Student: The target is LolA, the outer membrane lipoprotein chaperone from Pseudoalteromonas.

Target sequence: MKKLVLALSMISIFGAVHVQAKPEDVASLKAKLSEMKTYSAQFVQTVDDEQGTRVMEGKGKLLLESPLKMRWEQQEPDETLFVSNGKQGFYFDSFAEQVTVMDSAKLVEQTPFVLLTSTQSESWLRYDVTKEKSTYVITPITQGDSQVERLVVAFDDTGILKSVVLTDVSGQRSTYDFFEVKTNLTIPQSNFNFTIPEGVFVDDQTPSE

Starting minibinder sequence: RRREEARRVISLEPRRFQVFLAAQRRARREERGDDDDDDDAIRDYLLIFIFLTFFNYYMYQFKKKLRARE

Here is the predicted structure of the unmutated complex.
């Protein structure tokens, strides 16, 4: 009275899609990211929980200059500023009136995304990169230690970085949409030099020895 | 007082995140080529981007709880 239904269900499962890592998709992503010697954008950000509920909205500005110079200015919901001058990173929280000084290289001790910066064949075993038109889906192969479930990087029709979606292992999604984008224009270097304001607390976490 | 609580969390959470990243790198501890600076920079930007995404959100939630206790 229930045996014929089970047989039909088994056939449906047989068509499961296989996932494959393609070396050309990794190389394609790396090439697009490498073409941006400088990047300037404003962004809007949303964070949605696993159930699709919006839990945060934000906005700010992002400046990048290779190598390792960065200015991330979060304007909403809270005012924070991260500046890397290529050697040190400075994280400023206006609420706490605190600057945290970090070694930029220490922050970049990699795990899930070393594949994005290397074409060594062994690195490809750590991450799958799948390209669909101008969108790249990056997933770690080794799940146990990663805090990131998926990273989706999308470019517009002219090859300019347009959006990033980060999904963490809890299913929470952080979406960034970039606009007023400028690439490969000169950025005044004062944007990457942080002056510690008077009266703020300084937490120096650099390993100077 | 609310500033002091925030300062403690700000100081602790970057260290916790860096320890987490270092543990993941234990099996892959190695030197990379000096001539691939642009490739290393791309990786560095992505890792910093991920760090700031998690850290800014965590701090937002924490500050939100501090404000709600007023």
């Amino acid at each position: 009275m229930k045996k014929l239904v089970l047989a039909l269900s088994m056939i449906s499962i047989f068509g499961a899609v296989h996932v494959q890592a393609k070396p050309e998709d990794v190389a394609s992503l790396k090439a697009k990211l490498s073409e941006m010697k400088t990047y300037s954008a404003q962004f809007v950000q949303t964070v949605d929980d696993e159930q699709g509920t919006r839990v945060m909205e934000g906005k700010g500005k992002l400046l990048l200059e290779s190598p390792l110079k960065m200015r991330w200015e979060q304007q909403e919901p809270d005012e924070t500023l991260f500046v890397s001058n290529g050697k040190q990173g400075f994280y400023f929280d206006s609420f706490a009136e605190q600057v945290t000084v970090m070694d930029s290289a220490k922050l970049v001790e990699q795990t899930p995304f070393v594949l994005l910066t290397s074409t060594q064949s062994e690195s490809w075993l750590r991450y799958d990169v799948t390209k669909e038109k101008s969108t790249y889906v990056i997933t770690p192969i080794t799940q146990g230690d990663s805090q990131v479930e998926r990273l989706v990087v999308a470019f517009d029709d002219t090859g300019i970085l347009k959006s990033v979606v980060l999904t963490d292992v809890s299913g929470q999604r952080s979406t960034y949409d970039f606009f007023e984008v400028k690439t490969n224009l000169t950025i005044p270097q004062s944007n990457f030099n942080f002056t510690i304001p008077e009266g703020v607390f300084v937490d120096d976490q650099t390993p100077s020895e | 007082r609310r500033r002091e609580e925030a300062r403690r969390v700000i100081s602790l959470e970057p260290r916790r995140f860096q320890v987490f990243l270092a543990a993941q790198r234990r099996a892959r501890r190695e030197e990379r080529g000096d001539d691939d600076d642009d490739d290393d920079a791309i990786r560095d930007y992505l890792l910093i981007f991920i760090f700031l995404t998690f850290f800014n959100y965590y701090m937002y939630q924490f500050k939100k709880k501090l404000r709600a206790r007023e």

Tutor: All structures and binding effects here come from computation, not from laboratory measurement.

Student: With the starting binder as the template, what does the swap K63E do?

Tutor: It is predicted to bind much worse. K63, on the binder's second helix, forms a salt bridge with target D93 and rests against target F95. The mutant has no reliable placement, plausibly because glutamate turns that attraction into repulsion. The template stays.

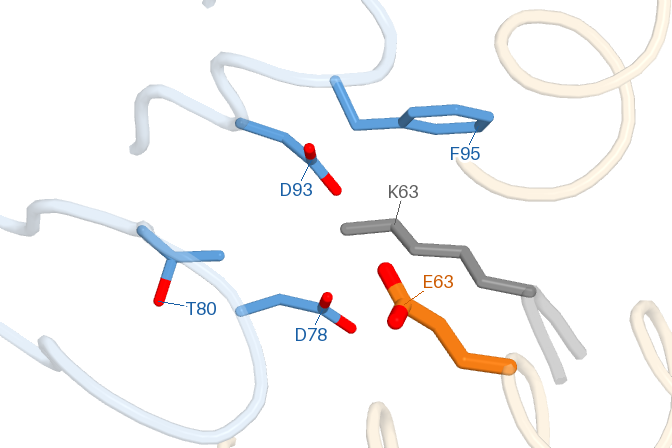
K63E near target D78, D93 and F95, with the old side chain gray, the new one orange and target residues blue. The close-ups each come from a single predicted structure, whose polar contacts are dashed; only those that persist from model to model count as bonds in the text.

Student: What about F49R?

Tutor: That is predicted to be strongly deleterious. Binder F49, also on the second helix, nestles among target W72, V164 and Y176. With arginine, no dependable complex emerges. Burying a charge in such a hydrophobic pocket is probably too costly.

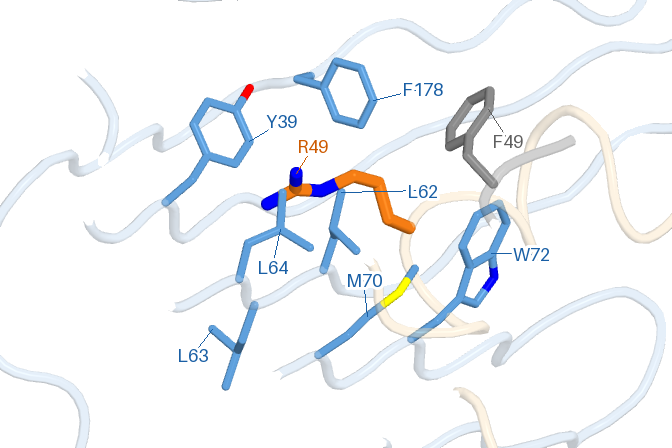
F49R laid onto the template's pose, near target L64, M70 and W72.

Student: And A6V+R26A, both on the first helix?

Tutor: This mutant outperforms in silico and becomes the template. Binder A6 touches target F95, while the larger valine reaches target A96 too. Position 26 has no lasting target contact before or after. Extra nonpolar contact is a reasonable explanation, though neither swap is tested alone.

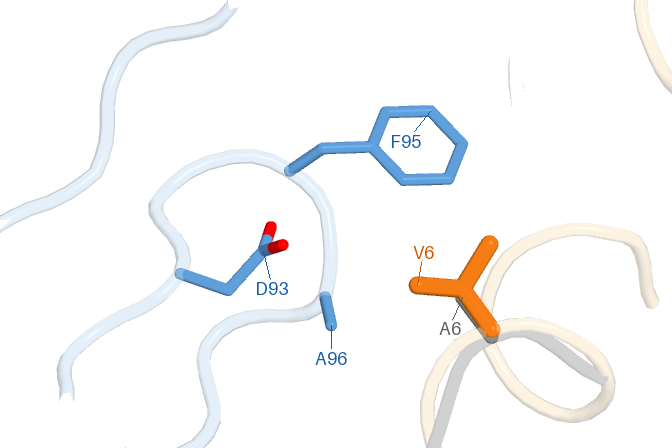
A6V beside target D93, F95 and A96.

Student: How does N56H fare?

Tutor: It is predicted to weaken binding greatly, so it is dropped. Binder N56, on the second helix, hydrogen-bonds to target Y91, and the mutant finds no trustworthy pose. The bulkier ring may not fit this template's arrangement.

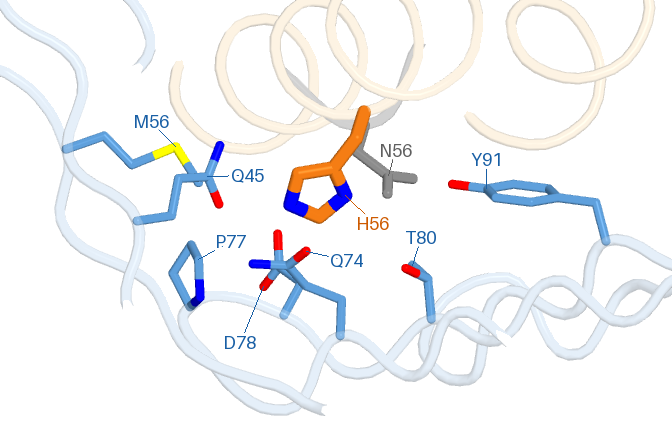
N56H among target Q74, T80 and Y91.

Student: What happens with D35T+F49T?

Tutor: The pair underperforms in silico. Position 35, in the binder's loop, makes no persistent target contact either way. T49 still meets target W72 but loses V164 and Y176, and the binder moves. Threonine probably underfills the pocket. Together with the arginine result, that suggests a need for hydrophobic bulk.

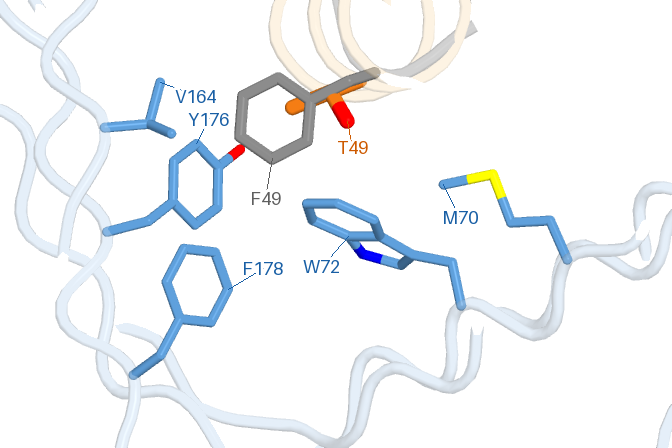
F49T with target W72, V164 and Y176.

Student: Next is R3K, near the binder's N-terminus.

Tutor: It is predicted to be neutral, and the template stands. Lysine keeps arginine's salt bridge to target E97 and its contact with A96, but loses the hydrogen bond to the target's F95 backbone. Positive charge may matter more here than that bond.

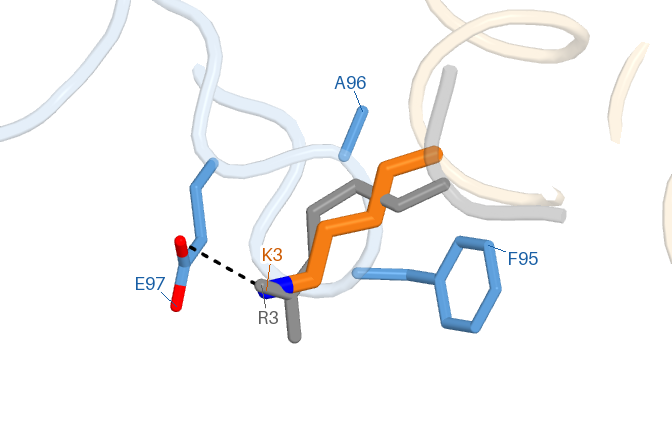
R3K next to target F95, A96 and E97.

Student: And R15Y+Y57V?

Tutor: The mutant is predicted to bind about as well, so nothing is carried forward. On the first helix, Y15 gives up arginine's salt bridge to target D203 and its contact with Q205. On the second, Y57 lies against target V47, V55, M56 and Q172, hydrogen-bonding to the last, whereas valine retains only V47 and M56. The binder repositions and seems able to spare the lost contacts.

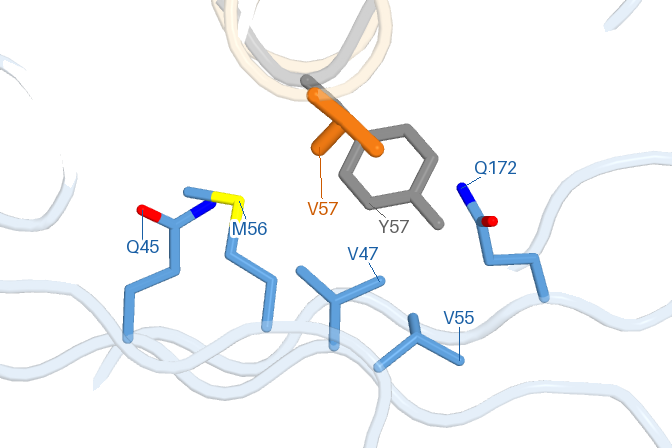
Y57V with target V47, V55, M56 and Q172.

Student: What do the predictions say about F20W+Y45E?

Tutor: The combination is predicted to be deleterious. Binder Y45, on the second helix, lies against target L64, S66 and L68 and hydrogen-bonds to the backbone around them. Glutamate keeps only the L64 contact. On the first helix, F20 has no stable partner, while tryptophan reaches target I11, F14 and G15 in an altered pose. Losing the tyrosine's network is the likelier cause, but the swaps aren't separated.

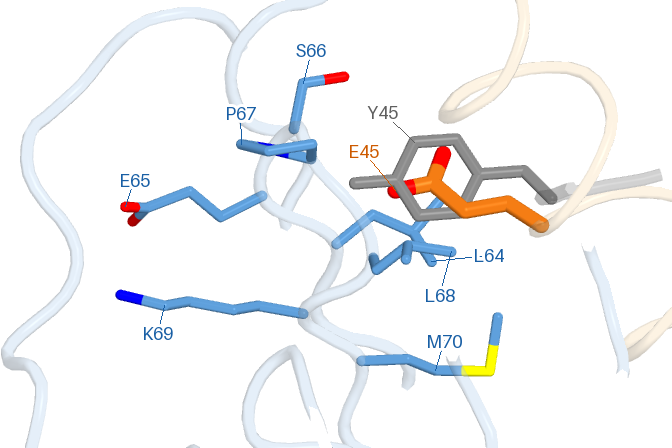
Y45E beside the target stretch from L64 to M70.

Student: How about I48Y+T53M, both on the second helix?

Tutor: They are predicted to bind far worse. Binder I48 fits against target M70, F82 and V108, and T53 hydrogen-bonds to target Y176. The mutant cannot be placed with confidence. Both replacements are larger and methionine lacks the hydroxyl, so crowding or a lost bond could be responsible, from either swap or both.

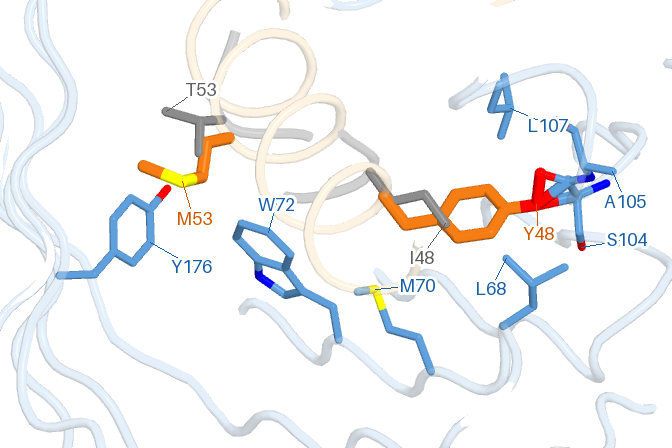
I48Y+T53M near target M70, W72, L107 and Y176.

Student: What does Y57A do?

Tutor: It is predicted to weaken binding. Of the tyrosine's contacts, only a faint brush with target M56 survives, and the pose changes. Since the valine mutant holds its ground, alanine may simply be too small to cover this patch.

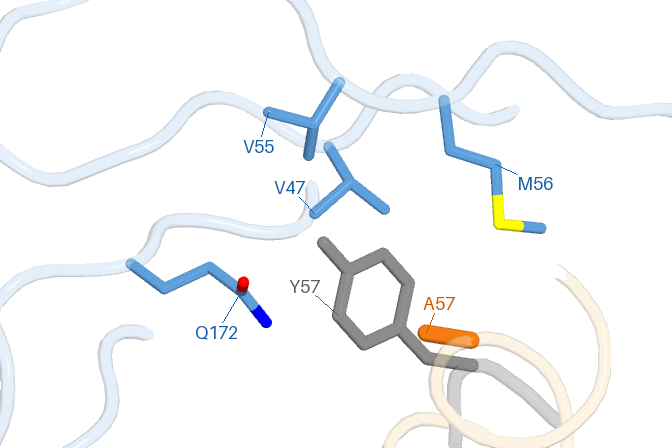
Y57A facing target V47, V55, M56 and Q172.

Student: And P14F+N56H?

Tutor: This pair is predicted to bind better and becomes the template. P14, on the binder's first helix, only grazes target Q205, whereas phenylalanine settles against target F82, Y91, T100 and M102. H56 trades the bond to target Y91 for hydrogen bonds to Q74 and T80, and leans on W72. Because N56H alone is strongly deleterious in silico, its effect seems to depend on context. F14 may reseat the binder so that histidine fits, although P14F is never tested alone.

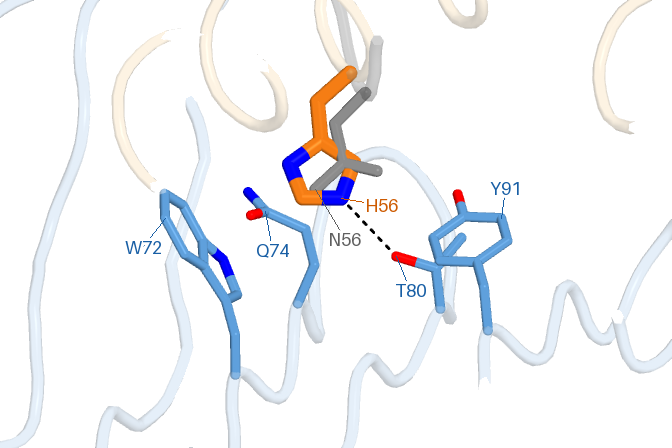
N56H with target W72, Q74, T80 and Y91.

Student: What if we then make F14Y?

Tutor: That underperforms in silico, so F14 stays. Tyrosine still touches target Y91, T100 and M102, but leaves F82 as the binder shifts. The added hydroxyl may be awkward to accommodate in this largely nonpolar site.

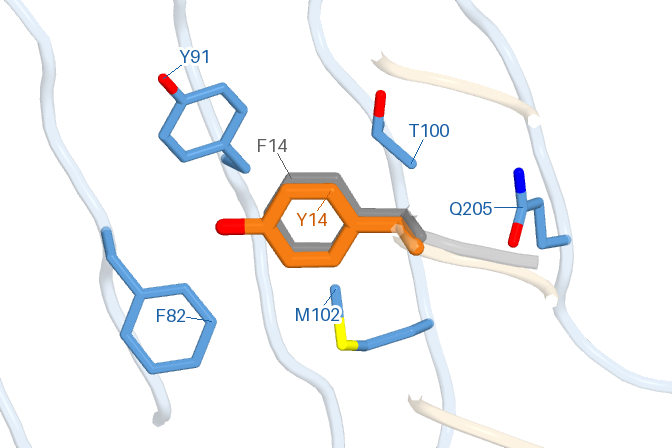
F14Y among target F82, Y91, T100 and M102.

Student: What about A27E, on the first helix?

Tutor: It is predicted to be neutral and isn't kept. Neither side chain engages the target consistently. The pose drifts and binder F14 loses target F82 here too, so that loss alone probably doesn't explain the F14Y result.

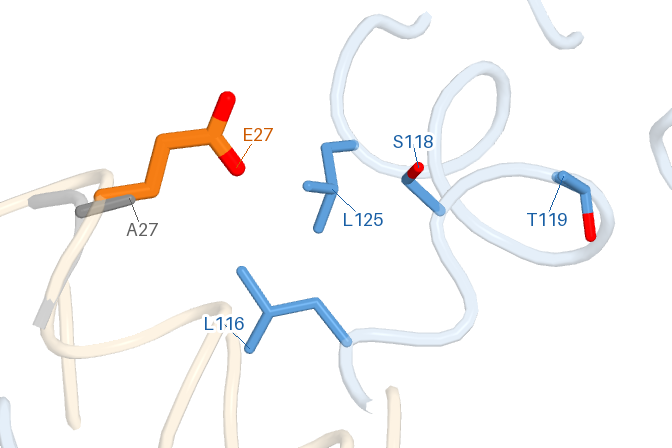
A27E near target L116, S118, T119 and L125.

Student: And R29Y+Y57T?

Tutor: The mutant performs about the same in silico, leaving the template unchanged. R29, on the first helix, only skims target V108 and E109, and tyrosine finds no regular partner. T57 lightly touches target Q45, V47, M56 and Q172 in an adjusted pose. Like valine, threonine may offer just enough bulk where alanine doesn't, though both come with a second swap.

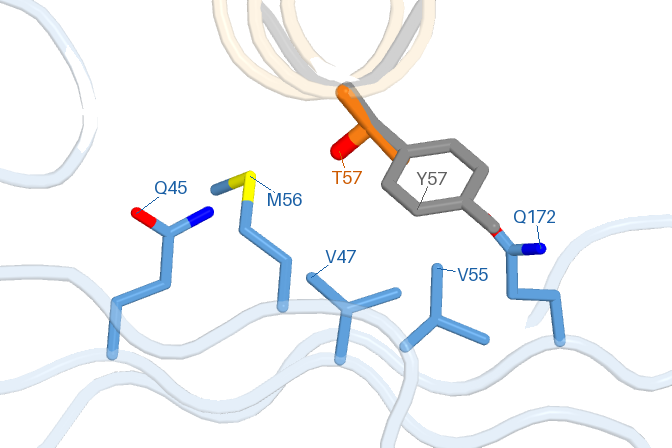
Y57T with target Q45, V47, M56 and Q172.

Student: How does R7Y do?

Tutor: It is predicted to bind worse. R7, on the binder's first helix, lies along target Q98 and F201 and hydrogen-bonds to the target's A96 backbone. Tyrosine keeps the packing but loses the bond, and the binder moves. Arginine's long, flexible hydrogen-bond donor seems better suited to reaching that backbone.

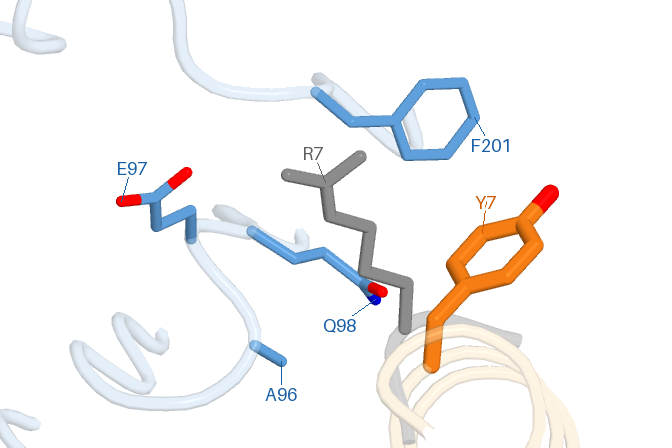
R7Y beside target A96, E97, Q98 and F201.

Student: What about I10E+I48L?

Tutor: Together they are predicted to be deleterious. I10, on the binder's first helix, rests against target Y91 and D93. Glutamate loses Y91 and puts a negative charge beside D93, while L48 preserves isoleucine's contacts with target M70 and F82. Repulsion is the likelier culprit, echoing K63E, but a contribution from leucine can't be excluded.

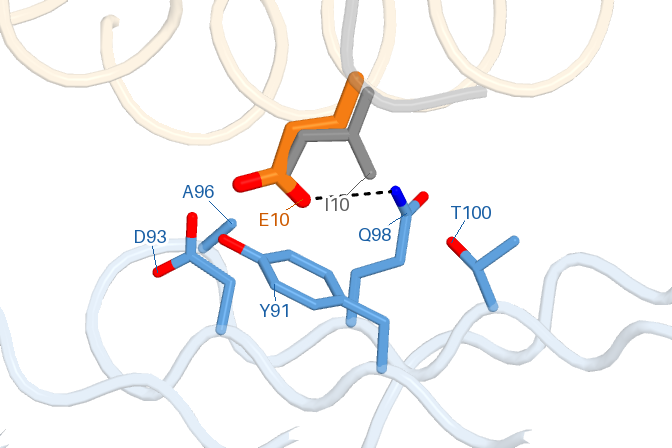
I10E near target Y91, D93 and Q98.

Student: And R28E+A41Q?

Tutor: They are predicted to leave binding about unchanged, and neither is kept. On the first helix, E28 touches target S123, where arginine has no lasting contact. On the second, Q41 meets target P67 just as alanine does. Binder E31 gains a salt bridge to target R126 as the pose adjusts, without evident benefit.

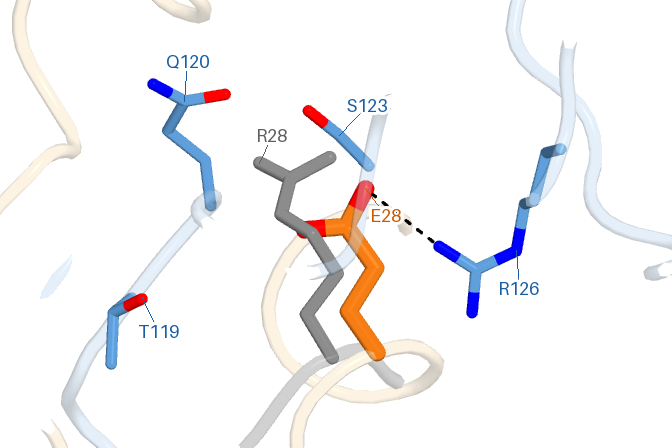
R28E near target Q120, S123 and R126, with the old binder laid onto the new pose.

Student: What does D38E do?

Tutor: It is predicted to strengthen binding and becomes the template. On the binder's second helix, D38 has no steady partner, but glutamate hydrogen-bonds to target S34. Its extra methylene probably supplies the reach. Meanwhile, binder Y57 loses its hydrogen bond to target Q172, which again looks dispensable.

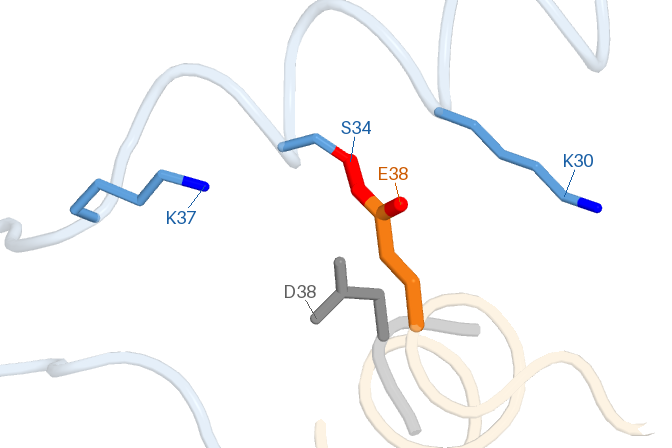
D38E with target K30, S34 and K37.

Student: Which design is best overall?

Tutor: That last template, carrying A6V+P14F+R26A+D38E+N56H. It is predicted to bind far better than the starting design, with a confidently modelled interface.

Final sequence: RRREEVRRVISLEFRRFQVFLAAQRAARREERGDDDDEDDAIRDYLLIFIFLTFFHYYMYQFKKKLRARE

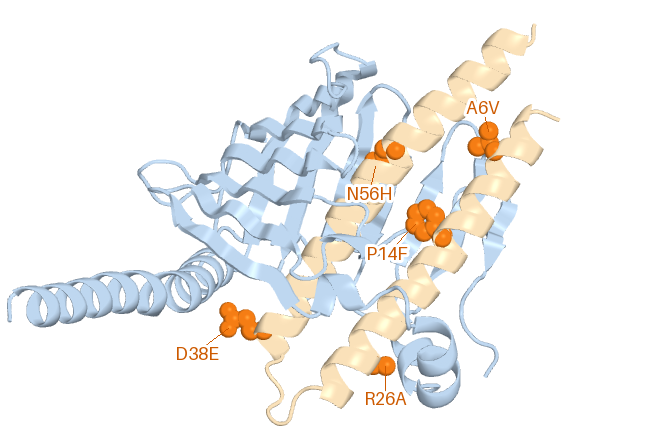
The final complex, with the target pale blue, the binder pale orange and side chains that differ from the start as orange spheres.

Student: So what does this target want from a binder?

Tutor: The predictions favor a hydrophobic core on the binder's second helix. F49 fills the pocket at target W72, V164 and Y176, and I48 meets target M70 and F82. Y45 and T53 add hydrogen bonds, to the target backbone around L68 and to Y176 respectively, though the evidence for keeping 45, 48 and 53 comes from paired swaps. On the first helix, they favor phenylalanine at 14 against target Y91 and M102, with nonpolar side chains at 6 and 10.

Around that core, they favor lysine at 63 for target D93, arginine or lysine at 3 for target E97, arginine at 7 for the target's A96 backbone, and glutamate at 38 for target S34. Histidine at 56 is favored only in company with F14. Position 57 appears to accept tyrosine, valine or threonine.

They argue against acidic side chains near target D93, a charged or small residue at 49, tyrosine at 7 or 14, alanine at 57, and enlarging 48 and 53 together.